Student: The target is a monooxygenase from Bordetella trematum. Its sequence: MIYEHTQIWVQAGQQQAFEAAARQGLETVIARSKGYIAHELIHDVHDPCHYLLRIEWQTLENHLVDFRQSPAFPQWRAFISDFFQQPPQTAHYCPLTAA
The starting nanobody, numbered straight along its chain: EVQLVESGGGLVQPGGSLRLSCAASGRIFGIKLMGWFRQAPGQEREFVALIFRRNGITDYSDSAKGRFTISRDNAKNTVYLQMNSLKPEDTGVYFCAAINRNKPSKFYWGQGTQVTVSS

Predicted structure:
Amino acid sequence: MIYEHTQIWVQAGQQQAFEAAARQGLETVIARSKGYIAHELIHDVHDPCHYLLRIEWQTLENHLVDFRQSPAFPQWRAFISDFFQQPPQTAHYCPLTAA
Amino acid sequence: EVQLVESGGGLVQPGGSLRLSCAASGRIFGIKLMGWFRQAPGQEREFVALIFRRNGITDYSDSAKGRFTISRDNAKNTVYLQMNSLKPEDTGVYFCAAINRNKPSKFYWGQGTQVTVSS
Repeated sequence: MIYEHTQIWVQAGQQQAFEAAARQGLETVIARSKGYIAHELIHDVHDPCHYLLRIEWQTLENHLVDFRQSPAFPQWRAFISDFFQQPPQTAHYCPLTAA
Repeated sequence: EVQLVESGGGLVQPGGSLRLSCAASGRIFGIKLMGWFRQAPGQEREFVALIFRRNGITDYSDSAKGRFTISRDNAKNTVYLQMNSLKPEDTGVYFCAAINRNKPSKFYWGQGTQVTVSS
């Protein structure tokens, strides 16, 4: 299991519209993607325009290859990218496991 | 409807450069983004680059980052893909794509232009 953490900065005054559009894109595109497990969209308590989108994938390749290299990636971005102040920033994490 | 016409493909040596163009016509005011995909024989179409019409935000595949640049000329309804430092693995048919604002699940596709990188 891999955690995708994507930071998103939204234009001021567009938070509610972004949240509605993101919900639709998450439910219709992300949640239907190969290897998808779960997601959570949360906002920064100190900056109401800053969000963290957390997505759980079965493998890193499910995100970076199966999703990012497919037509689903631009379809997802079509829901949300008009709201961005700047390009999003993405990092990946794996859970800590006992050997 | 939206029509996309690619040009600029060809044969180039490794390390060389090409510039692809894609002109959009028809009902272009509904276009939200344009981009490029590529397809090698026996493989699925692979995302290369995208650009948003309104705010100009771009994104790239890992294989394109640092070598390819997508750009636009909104007055001509045209997007470009500048491809530098070309490698044999960049060989394939390059398709222009567009997504309409109202139907994000539907792509408009061009006919494709062949790019061949060989010594």
Structures and binding outcomes here all come from computation; none was measured in a laboratory.

Student: The starting design is the first baseline. Would swapping it for the S105R mutant improve our hit against the target?

Tutor: Yes, a predicted improvement, and a plain one, so S105R becomes the baseline. Position 105 sits in CDR3. S105 offers only a hydrogen bond from its backbone to the target's Q75. R105 keeps that bond, and its longer side chain also reaches the target's V29, Q75 and F79. That extra contact probably outweighs a drawback: the new positive charge lies close to the target's own R32, and like charges repel.

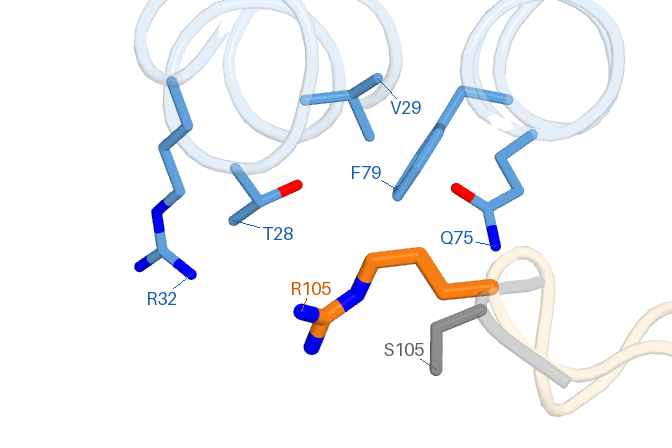
S105R, with the old side chain in gray, the new one in orange and the target's V29, R32, Q75 and F79 among the residues in blue. These views use one predicted model apiece and draw its polar contacts as dashes; the description keeps to bonds found in a majority of the models.

Student: Next, two CDR2 substitutions on that baseline, N55F+D59S. For binding to the target, is this mutant an upgrade or a downgrade?

Tutor: A downgrade, and a large one by prediction; the baseline stays. In the baseline, the N55 side chain hydrogen-bonds to the backbone of the target's S81, while D59 forms salt bridges with the target's R68 and R77 and touches F73. For the mutant, the model finds no binding arrangement it can trust, so there are no new contacts to read. Serine has no charge to pair with two arginines, and phenylalanine's side chain cannot hydrogen-bond as asparagine's does. Either loss could plausibly hurt, but the pair doesn't say which matters more.

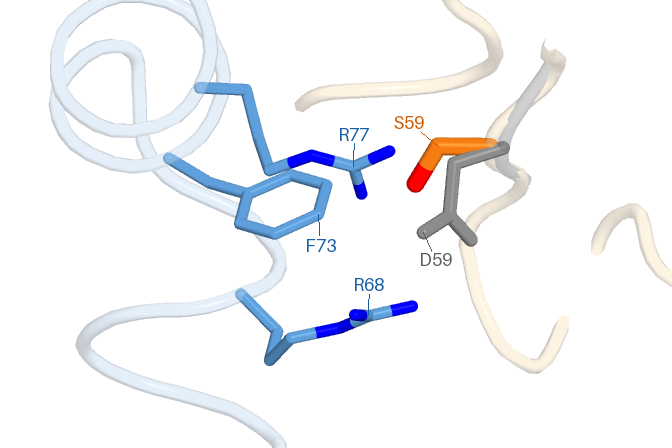
D59S laid onto the earlier design's pose, near the target's R68, F73 and R77.

Student: Then take position 55 alone. Tag the N55G mutant with one of: better, worse, tie.

Tutor: Worse, by a plain predicted margin, so the baseline holds. Glycine has no side chain, so the hydrogen bond to the backbone of the target's S81 disappears and position 55 keeps no lasting contact. Nearby, I57 also loses its contact with the target's F84. With only one substitution made, the drop belongs to N55G, and the lost polar contact is its likeliest cause.

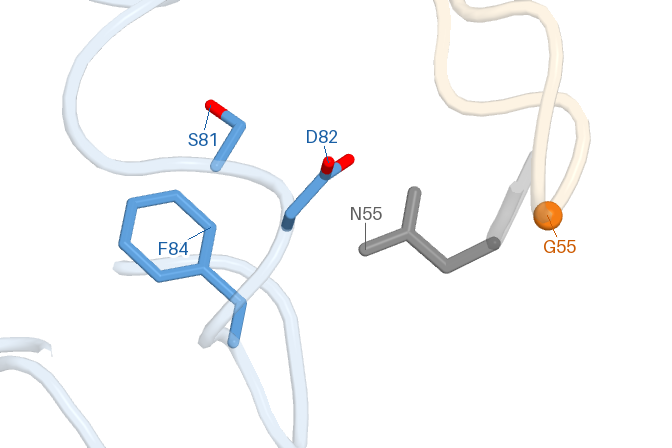
N55G, with the target's S81, D82 and F84.

Student: Now one change in CDR2 and one in CDR3. In a hypothetical where the baseline acquires D59T+F107I, which direction would binding move?

Tutor: Downward, most likely, and by a large predicted step; the baseline is unchanged. T59 still touches the target's F73 and hydrogen-bonds to R77, but an uncharged threonine cannot replace D59's salt bridges with R68 and R77. I107 keeps F107's contacts with the target's P71 and Q75 but loses P74. The missing charge pairing is a reasonable suspect, though the two substitutions can't be separated here.

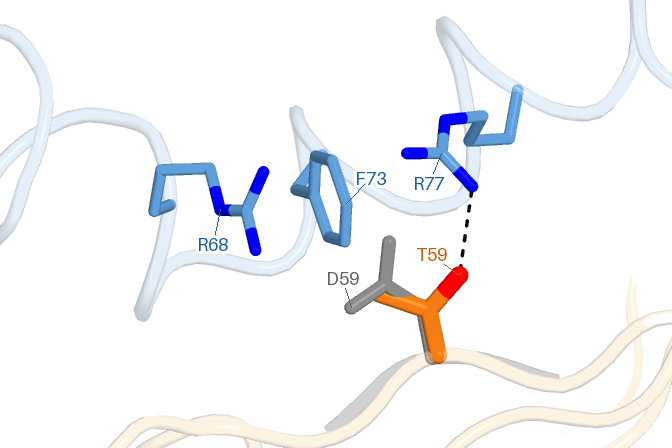
D59T, with the target's R68, F73 and R77.

Student: Should F52G+D59S, both in CDR2, go into the affinity-maturation round?

Tutor: No; it is predicted to undermine binding badly, and the baseline stays put. F52 lies against the target's R77, A78 and S81, and D59 holds its salt bridges with R68 and R77. The mutant gives no dependable predicted complex. Glycine removes the whole aromatic side chain and serine removes the negative charge, so both changes strip away contacts. Their shares of the damage are unknown.

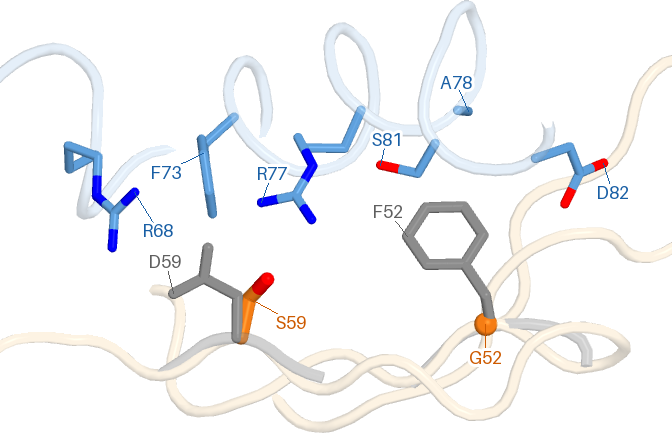
F52G and D59S laid onto the earlier design's pose, near the target's R68, F73, R77, A78, S81 and D82.

Student: What's the likely effect of P104L, in CDR3?

Tutor: Likely no real change in predicted binding, so the baseline is kept. P104 rests on the target's A78 and F79, and L104 touches the same two residues. One greasy side chain replaces another, which probably explains the flat result. Around it, L33 gains a contact with the target's P74 while R105 loses its side-chain contact with Q75.

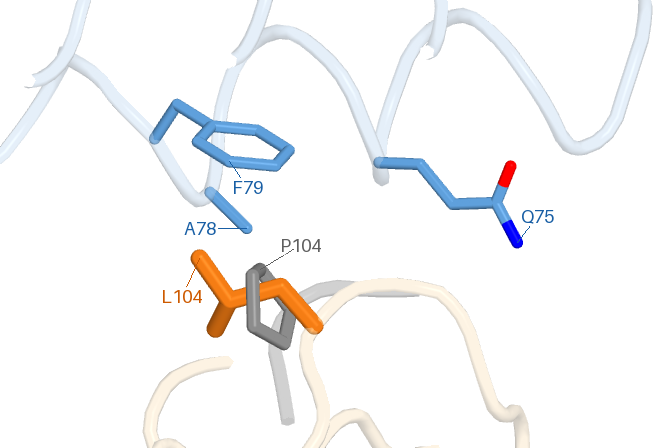
P104L, with the target's Q75, A78 and F79.

Student: Would swapping the baseline for the F107Y mutant, also in CDR3, improve our hit against the target?

Tutor: No, it's a lateral change by prediction, and the baseline carries on. F107 packs against the target's P71, P74 and Q75. Y107 keeps all three contacts and adds a hydrogen bond to the backbone of P71. The ring is conserved, so similar binding is unsurprising, but the contacts don't show why the additional bond brings no benefit.

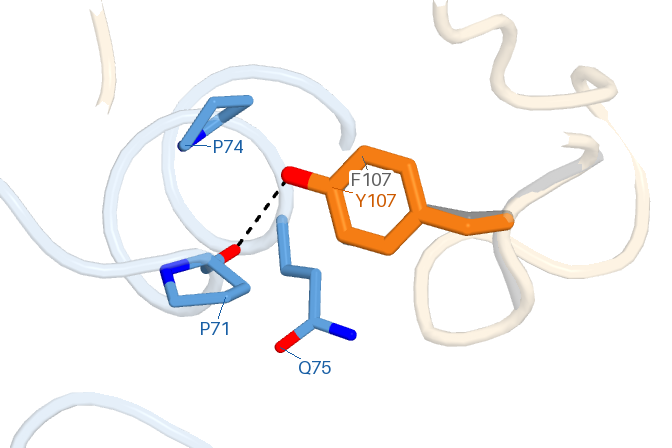
F107Y, with the target's P71, P74 and Q75.

Student: Try a CDR1 and a CDR3 substitution together: K32R+F107N. For binding to the target, is this mutant an upgrade or a downgrade?

Tutor: A downgrade, plainly so in the prediction; the baseline remains. K32 makes a salt bridge with the target's D82 and a side-chain hydrogen bond to the backbone of A78. R32 keeps the salt bridge but loses the A78 contacts. N107 gives up F107's packing on P71 and P74 in exchange for a hydrogen bond to Q75. Both sites lose something, so neither can be singled out.

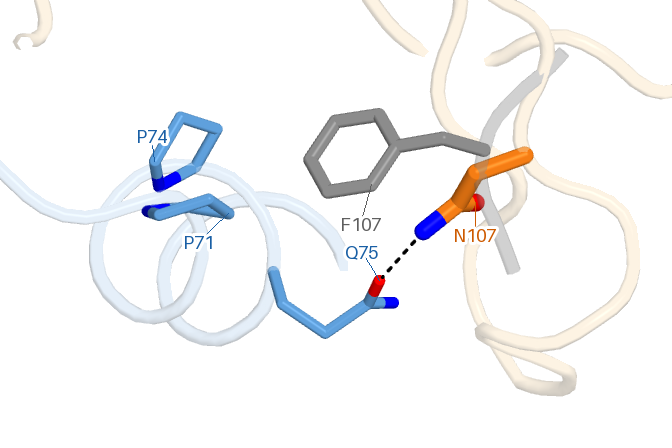
F107N, with the target's P71, P74 and Q75.

Student: And threonine at 107, by itself? Tag the F107T mutant with one of: better, worse, tie.

Tutor: Better, by a plain predicted margin, so F107T joins S105R in the baseline. T107 swaps the aromatic packing on the target's P71, P74 and Q75 for a hydrogen bond to Q75. Nearby, L33 gains contact with P74, F37 with S70 and W109 with P71, which may make up for the lost ring. Some contacts also go, including Y60's backbone bond to R68. The new hydrogen bond can't be the whole explanation, because N107 made one too in a mutant that fared worse.

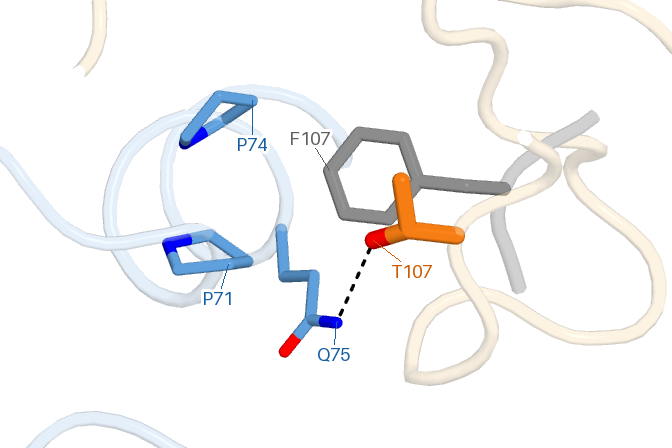
F107T, with the target's P71, P74 and Q75.

Student: In a hypothetical where this new baseline acquires K32R+L33W, both in CDR1, which direction would binding move?

Tutor: Downward, most likely, by a large predicted amount, so the baseline stands. K32 pairs with the target's D82 and hydrogen-bonds to the backbone of A78, while L33 packs on P74 and A78. The model can't place the mutant convincingly. Arginine keeps the positive charge, whereas tryptophan is much bulkier than leucine, so crowding at 33 is a possible cause. The paired test leaves that unproven.

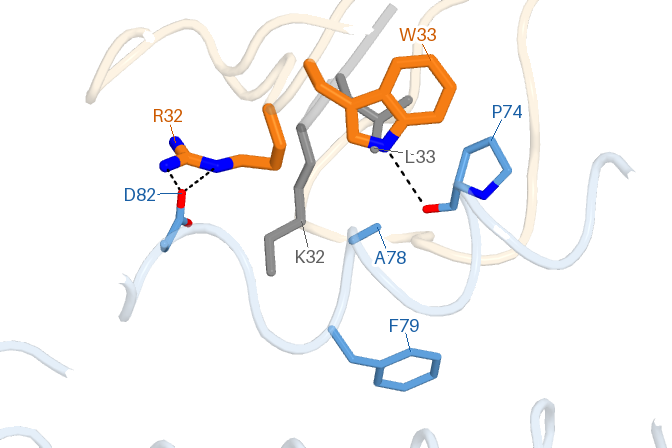
K32R and L33W, with the target's P74, A78, F79 and D82.

Student: Should I57Y, in CDR2, go into the affinity-maturation round?

Tutor: Optional; predicted binding seems unaffected, and the baseline doesn't move. I57 touches only the target's F84. Y57 keeps that contact, adds S81 and hydrogen-bonds to R77. Tyrosine's ring and polar group suit this mixed patch on paper, yet the gain in contacts doesn't translate into better predicted binding, and the structure doesn't say why.

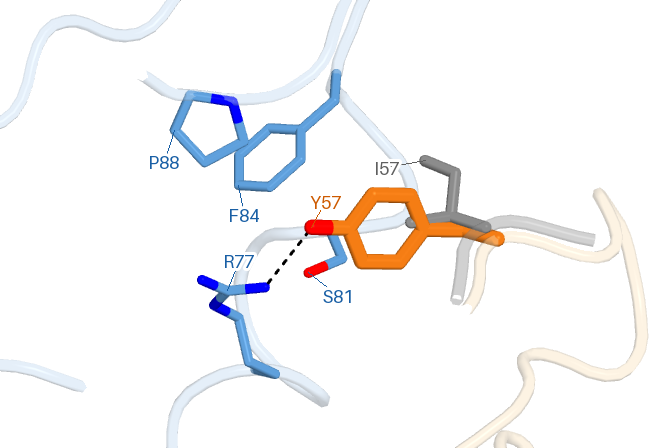
I57Y, with the target's R77, S81, F84 and P88.

Student: Back to CDR3. What's the likely effect of P104F?

Tutor: Likely a loss in binding, a plain one by prediction, so the baseline is retained. P104 packs on the target's F79, and F104 does the same. The listed contacts therefore don't explain the drop. The larger aromatic ring may fit less comfortably here, but that is only a guess from size.

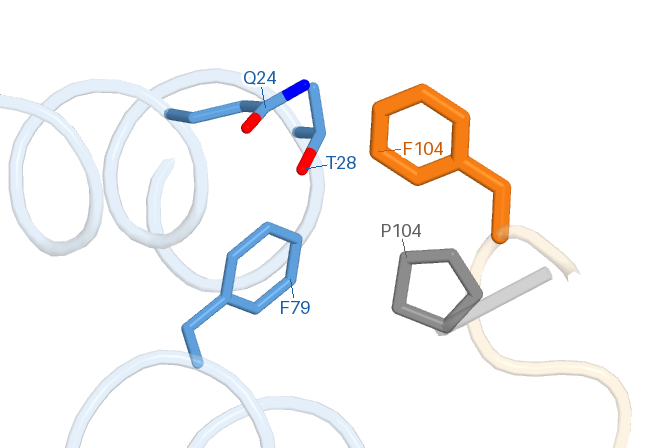
P104F, with the target's Q24, T28 and F79.

Student: Would swapping the baseline for the P104L+R105T mutant improve our hit against the target?

Tutor: Yes, a plain predicted improvement, and both substitutions enter the baseline. L104 keeps contact with the target's F79 and adds A78. T105 gives up R105's contacts with T28 and V29, but keeps the backbone hydrogen bond to Q75 and touches F79. It also removes the positive charge near the target's R32, which may help. P104L was neutral when tried alone on an earlier baseline, but that doesn't settle how credit divides here.

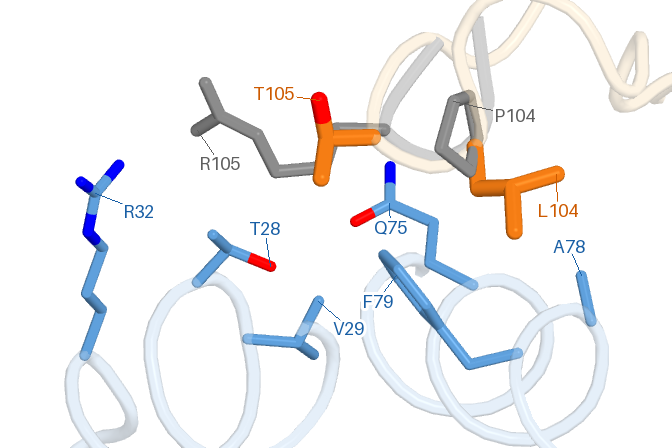
P104L and R105T, with the target's T28, V29, R32, Q75, A78 and F79.

Student: For binding to the target, is the I57M mutant an upgrade or a downgrade?

Tutor: Neither; a sideways move in the prediction, with the baseline kept. In this baseline I57 only grazes the target's R77 and S81, and M57 does no more. Swapping one flexible, greasy side chain for another adds no polar contact, which fits the flat result.

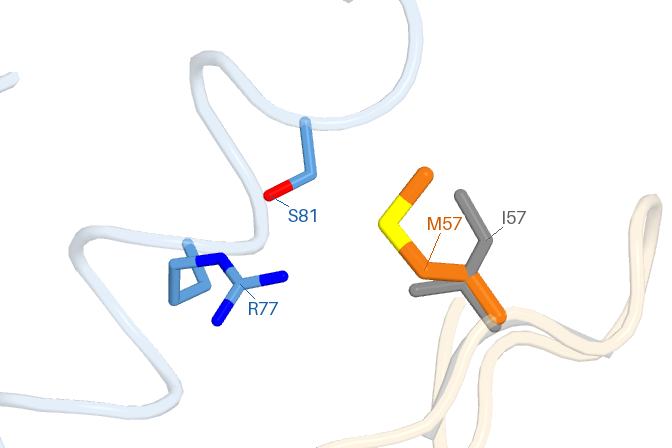
I57M, with the target's R77 and S81.

Student: Now two CDR2 substitutions at once. Tag the F52N+I57Y mutant with one of: better, worse, tie.

Tutor: Better, by a plain predicted margin, and this mutant becomes the baseline. N52 trades F52's packing on the target's R77, A78 and S81 for hydrogen bonds to S81 and D82. Y57 hydrogen-bonds to R77 and packs on R77, S81, F84 and P88, far more than I57 managed. Polar side chains plausibly suit this polar, charged edge. I57Y alone was neutral on an earlier baseline, so the gain may depend on F52N or on the combination; the trial can't tell.

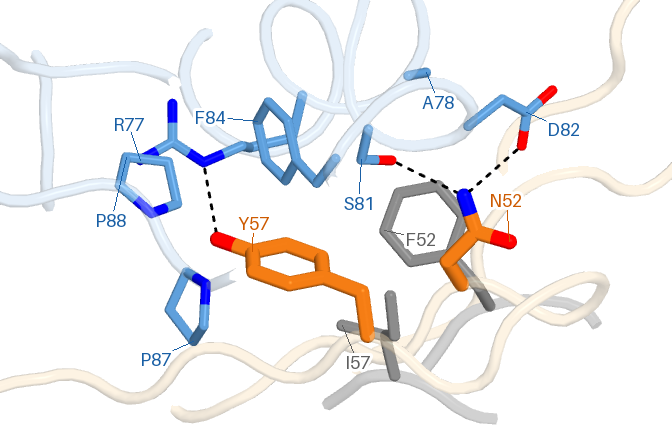
F52N and I57Y, with the target's R77, A78, S81, D82, F84, P87 and P88.

Student: In a hypothetical where that baseline acquires L33R+N55T, one change in CDR1 and one in CDR2, which direction would binding move?

Tutor: Downward, most likely, and steeply in the prediction, so the baseline survives. L33 packs on the target's P74, R77 and A78, and N55 hydrogen-bonds to the backbone of S81. No credible complex is predicted for the mutant. R33 would put a positive charge where leucine sits beside the target's R77, a plausible source of trouble, but N55T could contribute as well.

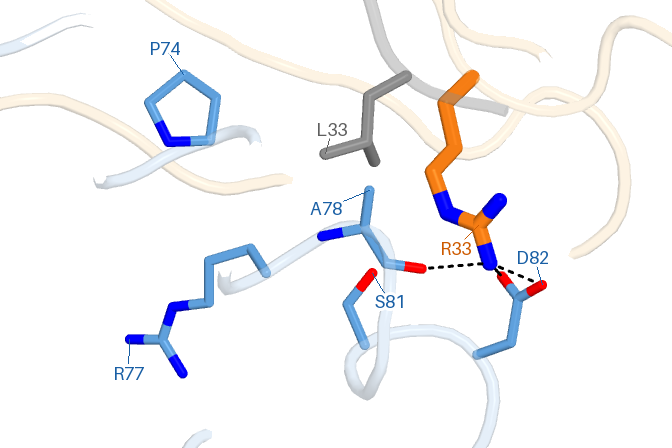
L33R, with the target's P74, R77, A78, S81 and D82.

Student: Which design is the overall best, then?

Tutor: The current baseline, carrying F52N, I57Y, P104L, S105T and F107T relative to the start. It is predicted to bind far better than the starting design.
The best design: EVQLVESGGGLVQPGGSLRLSCAASGRIFGIKLMGWFRQAPGQEREFVALINRRNGYTDYSDSAKGRFTISRDNAKNTVYLQMNSLKPEDTGVYFCAAINRNKLTKTYWGQGTQVTVSS

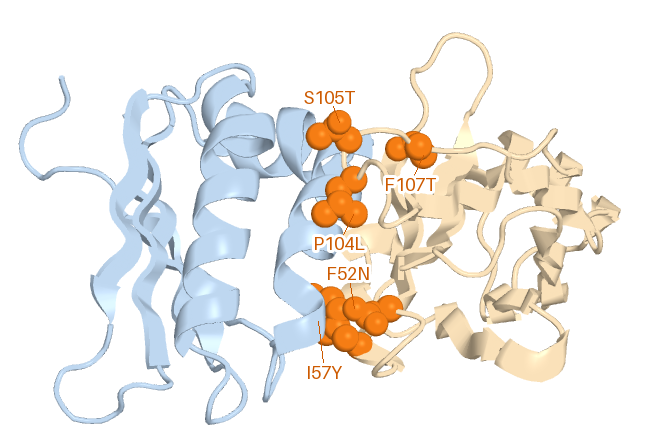
The whole complex, with the target in pale blue, the binder in pale orange and the side chains that differ from the start as orange spheres.

Student: What does this target want from a binder?

Tutor: The predictions favor charge pairing at two places. Keep an acid at 59 for the target's R68 and R77: every mutant without it falls far, though always alongside another substitution. Keep lysine at 32 for D82 and the backbone of A78; arginine appears only in losing pairs, so the case against it is tentative.

At 55, keep asparagine for its bond to the backbone of S81. Glycine alone is worse, and phenylalanine and threonine appear only in failed pairs. At 33, a mid-sized greasy side chain suits P74 and A78; avoid tryptophan or arginine, with the same caution about pairs.

Along the edge formed by R77, S81 and D82, favor asparagine at 52 together with tyrosine at 57. Tyrosine alone is neutral, and glycine at 52 appears only in a failed pair.

In CDR3, favor leucine at 104 and avoid phenylalanine. At 105, a small threonine keeps the backbone bond to Q75 without adding charge near R32, though its gain came jointly with leucine at 104. At 107, favor threonine: tyrosine merely matches phenylalanine, while asparagine and isoleucine appear only in losing pairs.